Designing a minibinder against an Asgard GcvH

The starting design is a 90-residue minibinder that lays its third helix across the glycine cleavage system protein GcvH from the Asgard group.

Target sequence: MTEEIVIKDKYVIKKEPFKYTKTHEWLLEQEDGTWLYGITGYAATELGELAFVEFPEVGDTFEAEESMGVIEALKTVSDYYAPFDCEVVEIHEELEDDANIIHEDCYGEGWMLKVKPTNGTDTLITAEEYAEIVKKEIEH

Starting binder sequence: REYDVDEYGDDPELQELARQVNEKAREAAAFKEAYLGPEALAEAERRFGDDEGMHEYRREARAIRARMMRPVIEVMVEIEQLKERRAAQQ

Predicted complex (target, then binder):
């Protein structure tokens, strides 16, 4: 089991080899150089009940921080963003039919996309850096 | 995701909303099968014939399905609001 940071006894943040963005996404490098991508447990909790995930198409390219789609929750709509310059190589189509999988296992079966970097991954931050962002958001 | 209408027991208003969600969600799912299912994609491939055409076909079909999900989400929100009102009345 990957070690974890836990905030307020409920927000789990997985340590290495997981990486993060400032916008509440997690990344996990695969052996083939692609990266699994999803939203963090904190993001999922703050969104509440999810209704629908709008995906890009395989082959779409994005620049870092560009919106790749939206997650439709019952109380809000939230964009999710490219973690680095990338190409989408796979989408988790089952989430279109059951977005609640994200709540069941956001760091595992709740993965959303697989992306291939097109200009490095220097934008990514560590679990510890991400944890500080979450702590600051909770204070407000 | 389909609601279990029987979960709402003796609440006919919640039962009706659950039926509406399920009906609208089934319509969106039927659209997905008809236009993004394996047979539909094979037929589209024969008609458009190249990667750019197929990419645009899939993008358009997904956009239509996403729009079909709007009324599903609206009824789901209505269900939650009604459940909150019911709980507040207890």
């Amino acid at each position: 089991m990957t070690e974890e940071i836990v905030i307020k006894d409920k927000y789990v943040i997985k340590k290495e080899p997981f990486k993060y963005t400032k916008t509440h996404e997690w990344l996990l490098e695969q052996e083939d150089g692609t990266w699994l991508y999803g939203i963090t447990g904190y993001a999922a909790t703050e969104l509440g009940e999810l209704a629908f995930v709008e995906f890009p198409e395989v082959g779409d390219t994005f620049e870092a921080e560009e919106s790749m789609g939206v997650i439709e929750a019952l109380k809000t709509v939230s964009d999710y963003y490219a973690p680095f310059d990338c190409e989408v190589v796979e989408i988790h189509e089952e989430l279109e039919d059951d977005a609640n999988i994200i709540h069941e296992d956001c760091y595992g079966e709740g993965w959303m996309l697989k992306v291939k970097p097109t200009n490095g991954t220097d934008t990514l931050i560590t679990a510890e850096e991400y944890a500080e962002i979450v702590k600051k958001e909770i204070e407000h | 995701r389909e609601y279990d209408v029987d979960e709402y027991g003796d609440d006919p208003e919640l039962q009706e909303l659950a039926r509406q969600v399920n009906e609208k969600a089934r319509e969106a799912a039927a659209f997905k099968e008809a236009y993004l299912g394996p047979e539909a994609l094979a037929e589209a491939e024969r008609r458009f014939g190249d990667d750019e055409g197929m990419h645009e076909y899939r993008r358009e079909a997904r956009a239509i399905r996403a729009r079909m999900m709007r009324p599903v989400i609206e009824v789901m929100v209505e269900i939650e609001q009604l459940k909150e009102r019911r709980a507040a009345q207890q």

Early in helix 3, binder H55, R58, R59, R62 and R65 face an acidic patch formed by target E57, D60, E93, E96 and D97. Further along, binder A66, M69, I73, M76 and V77 cover a more hydrophobic surface around target A51, F52 and L74. Helix 1 of the binder contributes K32.

Every structure and every effect on binding here is computed, and none is measured. Each step mutates the incumbent, the best binder so far.

Step 1. In helix 3, binder R59 forms a salt bridge with target D60, R65 engages target D97 and the E96 backbone, and M69 rests on target F52. Does R59H+R65P+M69L favour or disfavour binding? Prediction: It strongly disfavours binding, and the start remains the incumbent. The variant cannot be placed reliably on the target. Proline, which disrupts a helix's backbone hydrogen bonds, is a plausible culprit, but the three effects cannot be separated.

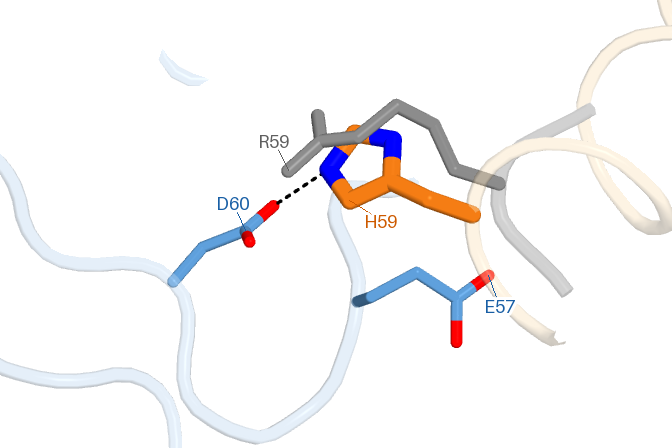
R59H beside target E57 and D60, with the old side chain in gray, the new one in orange and target residues in blue. Dashes in these pictures mark polar contacts in a single prediction; only those that persist from model to model count as bonds in the text.

Step 2. Binder I73, later in helix 3, lies against target A51 and E72. Following I73V, how does the binder compare with the incumbent? Prediction: It binds comparably, so the mutation is not kept. Valine retains both contacts and adds target F52, while binder R62 loses its packing against target E57. These small changes may offset each other.

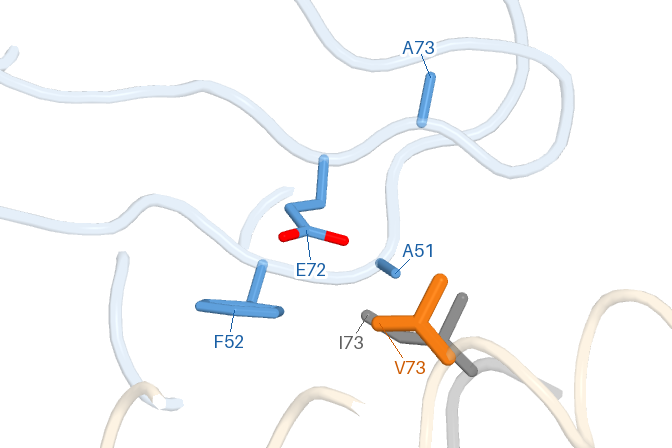
I73V among target A51, F52, E72 and A73.

Step 3. Binder R58 lies along target E57 and forms a salt bridge with it. Is R58L any cause for worry? Prediction: Yes, binding is expected to worsen greatly, and R58 stays. No dependable bound arrangement emerges. Leucine suits a helix but is shorter and uncharged, which suggests that this acidic site needs arginine's charge, its reach or both.

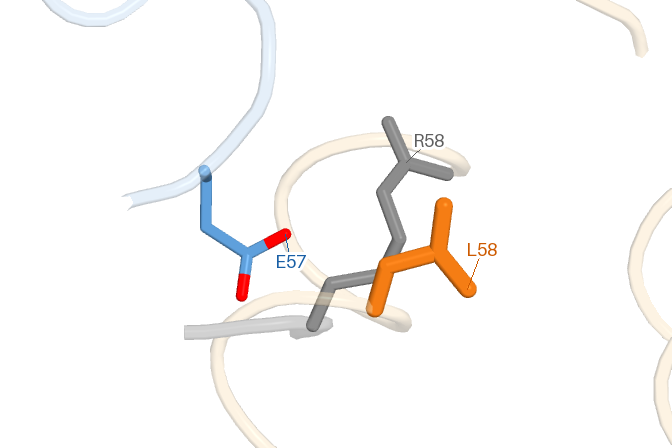
R58L next to target E57.

Step 4. Binder R59 pairs with target D60, while R65 pairs with target D97 and hydrogen-bonds to the E96 backbone. What does R59K+R65F do to target engagement? Prediction: Probably stronger engagement, and this variant becomes the incumbent. K59 keeps the salt bridge and also leans on target E57. F65 trades polar contacts for packing against target F52 and E96, and F52 now meets binder I73 in place of A66. Covering F52 with another aromatic ring may help, although the lysine could share the credit.

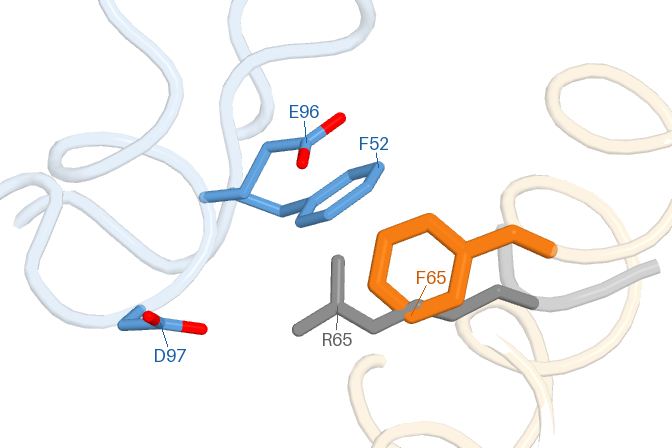
R65F with target F52, E96 and D97.

Step 5. In the middle of the acidic patch, binder R62 forms salt bridges with target E57, E93 and E96 and touches I91. Binder F65 covers target F52 and E96. Does R62Q+F65A favour or disfavour binding? Prediction: It heavily disfavours binding, and the incumbent stands. The binder's position becomes uncertain, plausibly because a central charge and a broad packing surface disappear together.

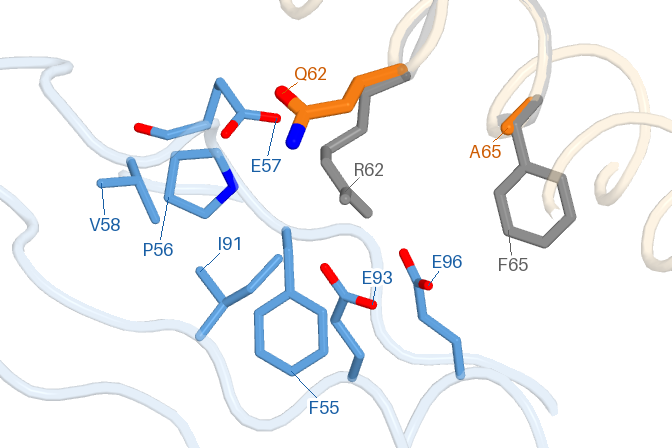
R62Q+F65A laid onto the earlier design's pose, with target residues including E57, I91, E93 and E96.

Step 6. Binder F65 contacts target F52 and E96, and binder I73 contacts target A51, F52 and E72. After F65H+I73H, how does binding compare? Prediction: The variant binds worse than the incumbent and is dropped. H65 keeps only target F52. H73 loses F52 but touches target A51, E72 and A73, with hydrogen bonds to E72 and the A73 backbone. The new bonds apparently do not repay the loss of hydrophobic cover.

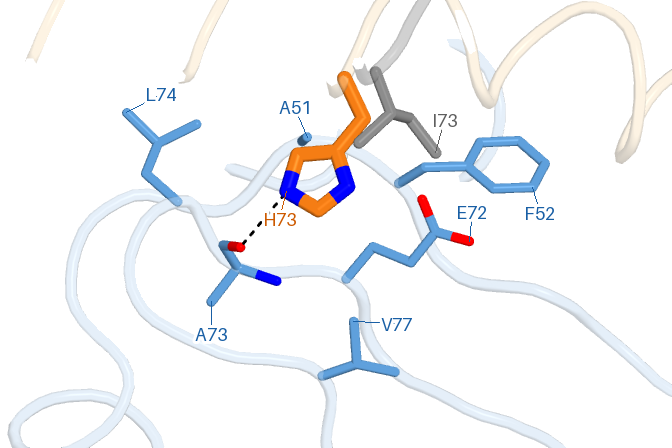
I73H amid target A51, F52, E72, A73, L74 and V77.

Step 7. Binder R58 pairs with target E57, R62 pairs with target E57, E93 and E96, and M69 sits on target F52. Should R58K+R62S+M69R concern us? Prediction: Yes, modelled binding falls sharply, so none is kept. With no trustworthy complex, the new contacts are unknown. Serine is probably too short to reach across the glutamates, and R69 would put a charge on a hydrophobic spot, but any of the three could contribute.

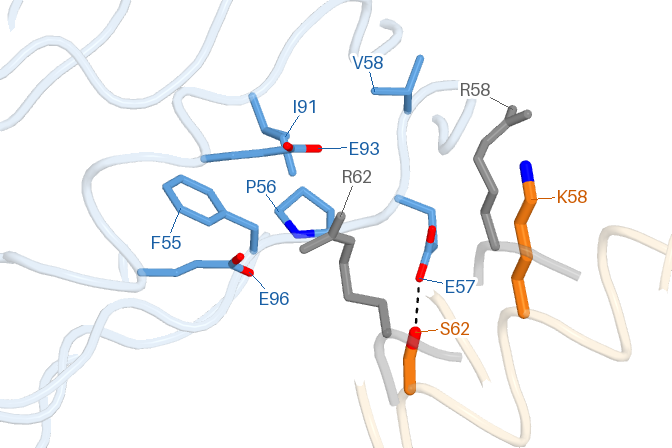
R62S and R58K near target residues including E57, V58, E93 and E96.

Step 8. Binder H55, early in helix 3, touches target G59 and hydrogen-bonds to D60. Binder V21 in helix 1 and E74 in helix 3 make no lasting target contact. What follows for engagement from V21A+H55Y+E74A? Prediction: Probably stronger engagement, and all three pass into the incumbent. Y55 preserves the histidine's contacts and extends over target E57 and V58, while neither alanine engages the target steadily. The larger ring is the simplest explanation, though the alanines might act indirectly.

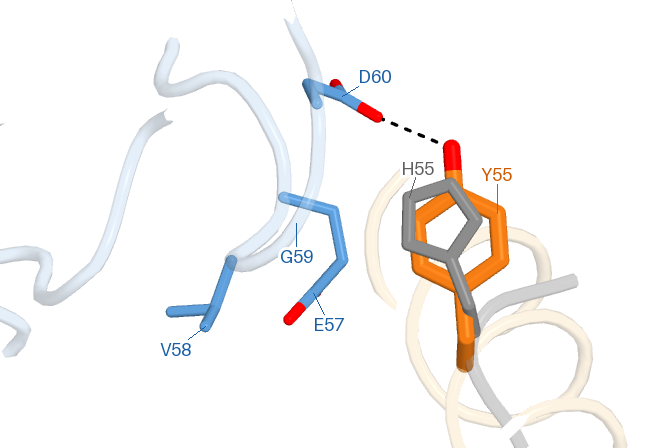
H55Y alongside target E57, V58, G59 and D60.

Step 9. Binder I73 nestles against target A51, F52 and E72. Does I73L favour or disfavour binding? Prediction: It strongly disfavours binding and is discarded. Leucine retains only target E72. It has the same atoms as isoleucine but branches further from the backbone, so its shape seems a poor fit for target A51 and F52.

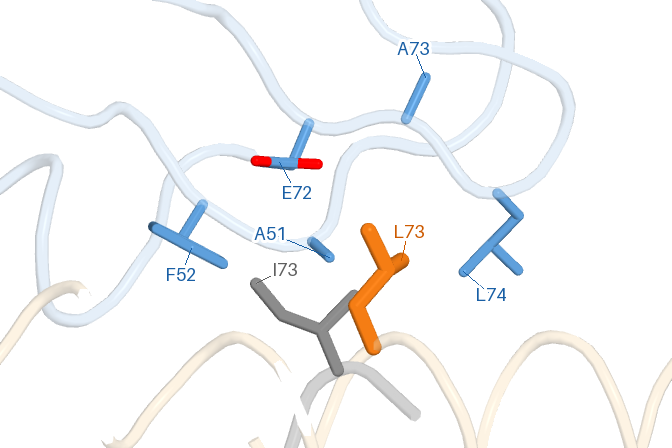
I73L with target A51, F52, E72, A73 and L74.

Step 10. Binder I73 therefore still meets target A51, F52 and E72. Following I73V in the present background, how does the binder compare? Prediction: It binds better and becomes the incumbent. Valine holds the same partners, and binder R58 gains a hydrogen bond to the backbone of target V58. A smaller side chain that branches like isoleucine may let the helix settle more favourably. The same mutation is neutral in step 2, so its value appears to depend on the mutations adopted since.

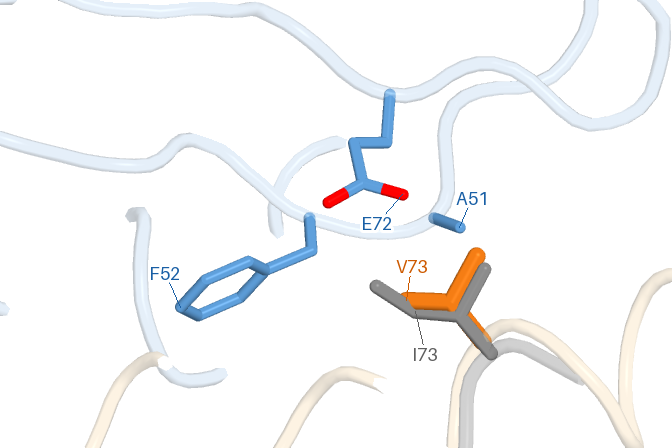
I73V against target A51, F52 and E72.

Step 11. Binder E80, late in helix 3, touches target L74 and sits near the similarly charged target E49. Is there reason to worry about E80G? Prediction: No, it seems to leave binding alone, and the incumbent keeps E80. Glycine has no persistent target contact, and binder R70 loses a salt bridge to target E54. Relief from repulsion may roughly balance the lost contacts.

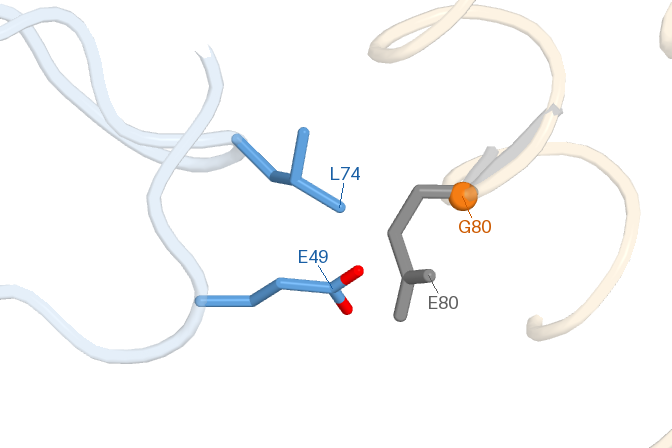
E80G near target E49 and L74.

Step 12. From helix 1, binder K32 forms salt bridges with target E96 and D97 and hydrogen-bonds to the E93 backbone. What does K32E mean for engagement? Prediction: Probably weaker engagement, so K32 stays. The glutamate sits close to the same two acids, and binder R58 loses its bond to the target V58 backbone. Attraction turning into repulsion is the likely cause.

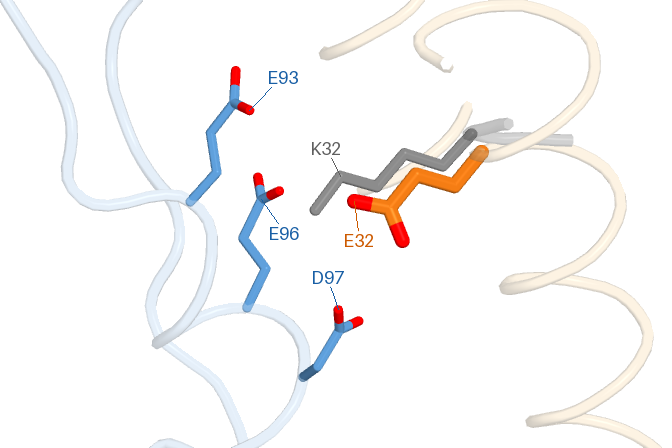
K32E facing target E93, E96 and D97.

Step 13. Binder K32 engages target E93, E96 and D97. Binder R62 pairs with target E57, E93 and E96 while touching F55 and I91, and binder V77 rests on target L74. Does K32L+R62K+V77I favour or disfavour binding? Prediction: It greatly disfavours binding, and the incumbent holds. L32 only grazes target D97, as I77 does target L74. K62 keeps target E57 and E96 but loses E93, F55 and I91. Binder Y55 and R58 also shed contacts, though R1 gains a salt bridge to target E49. A thinner network over the acidic patch may explain the drop, with no single mutation isolated.

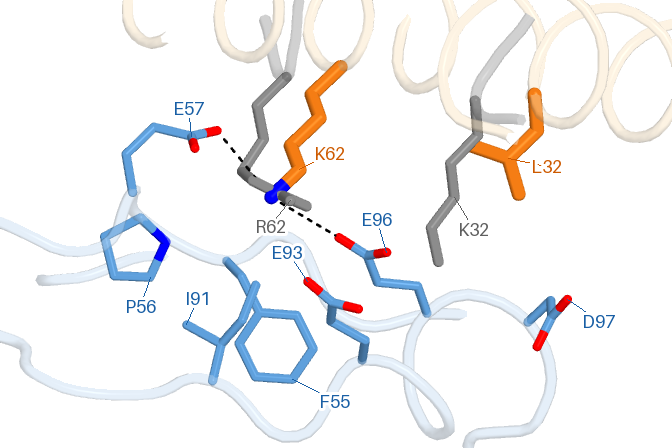
R62K and K32L with target residues including E57, I91, E93, E96 and D97.

Step 14. Binder Y55 covers target E57 and G59 and hydrogen-bonds to D60, while binder K59 touches target E57 and pairs with D60. How does Y55L+K59A compare with the incumbent? Prediction: It binds far worse and is set aside. L55 touches only target V58, and A59 only target E57. Binder R58 lets go of target E57 and V58, although R1 again picks up target E49. Losing both partners of target D60 probably loosens this end of the helix.

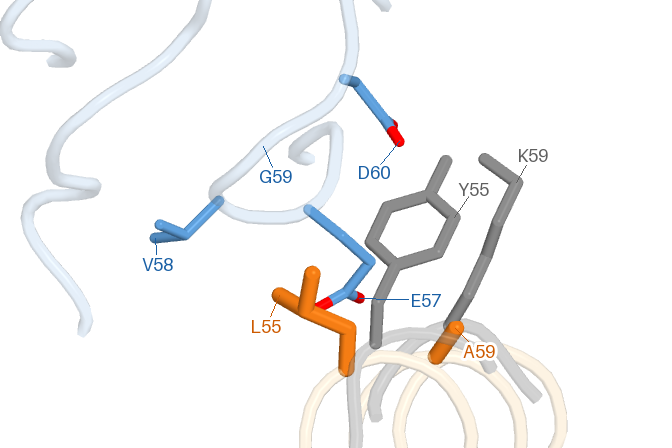
Y55L+K59A beside target E57, V58, G59 and D60.

Step 15. Binder R58 lies against target E57, pairs with its charge and bonds to the V58 backbone. Should we worry about R58W? Prediction: Yes, computed binding is much worse, and arginine remains. Tryptophan instead contacts target V58, I91 and E93, while binder Y55 and K59 lose their bonds to target D60. Together with R58L, this suggests that hydrophobic contact cannot replace the salt bridge to target E57.

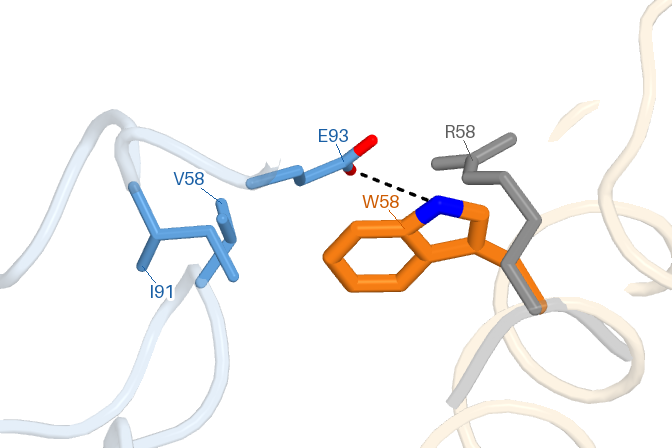
R58W with target V58, I91 and E93, the old binder laid onto the new pose.

Step 16. Binder F65 lies on target F52 and E96, and binder V73 on target A51, F52 and E72. What is the consequence of F65R+V73I for engagement? Prediction: Probably much weaker engagement, so neither is adopted. R65 pairs with target E96 and D97 and bonds to the E96 backbone, and I73 touches target A51 and E72. Neither reaches target F52, and binder Y55, R58 and K59 also give up some contact. Covering F52 seems to matter more than the added salt bridges, though the two mutations' shares are unknown.

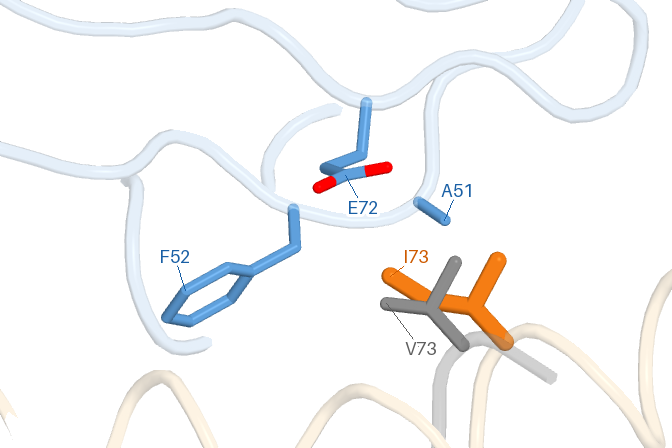
V73I next to target A51, F52 and E72.

Step 17. Binder R62 spans target F55, E57, I91, E93 and E96, binder M69 covers target F52, and binder E80 touches target L74 near E49. Does R62I+M69Q+E80Q favour or disfavour binding? Prediction: It strongly disfavours binding, and the incumbent is unchanged. No convincing placement is found, so contacts cannot settle the cause. Since position 80 tolerates glycine, the lost charge at 62 and the added polarity at 69 are the likelier suspects.

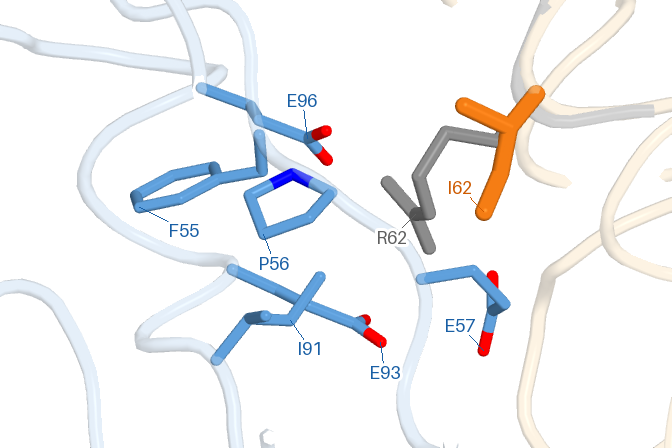
R62I laid onto the earlier design's pose, with target F55, P56, E57, I91, E93 and E96.

The best design overall is the incumbent from step 10, carrying V21A+H55Y+R59K+R65F+I73V+E74A. It is predicted to bind far better than the start, and its interface is modelled with confidence.

Final binder sequence: REYDVDEYGDDPELQELARQANEKAREAAAFKEAYLGPEALAEAERRFGDDEGMYEYRKEARAIFARMMRPVVAVMVEIEQLKERRAAQQ

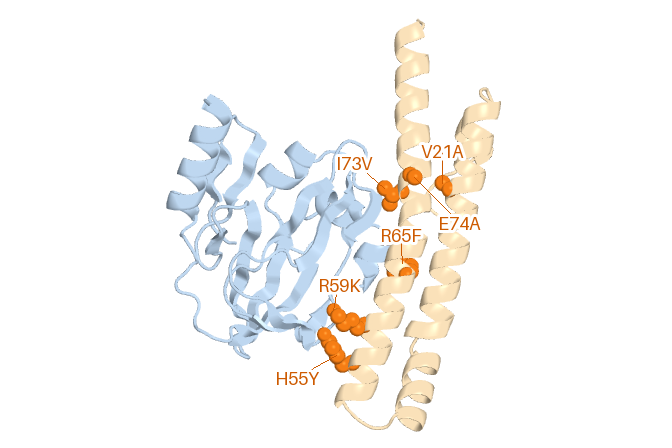
The whole final complex, with the target in pale blue, the binder in pale orange and side chains that differ from the start as orange spheres.

Over the target's acidic patch, the predictions favour long, positively charged binder side chains: R58 for target E57, K59 for target D60, R62 for target E57, E93 and E96, and K32 for target E96 and D97. Single mutations support R58 and K32. Every variant lacking R62 fares far worse, even with lysine there, but each also carries other mutations. At binder position 55, the favoured designs have tyrosine, whose ring covers target E57 and G59 while the residue hydrogen-bonds to D60.

Around target A51 and F52, the predictions favour well-fitted nonpolar binder residues: aromatic F65, flexible M69 and small, beta-branched V73, of which only the last is tested alone. Binder M76 and V77 continue this surface onto target L74, while E80 appears dispensable. The changes to avoid are a negative charge at binder position 32, a hydrophobic residue at 58, leucine at 73, and combinations that abandon target D60 or replace the cover on target F52 with polar side chains.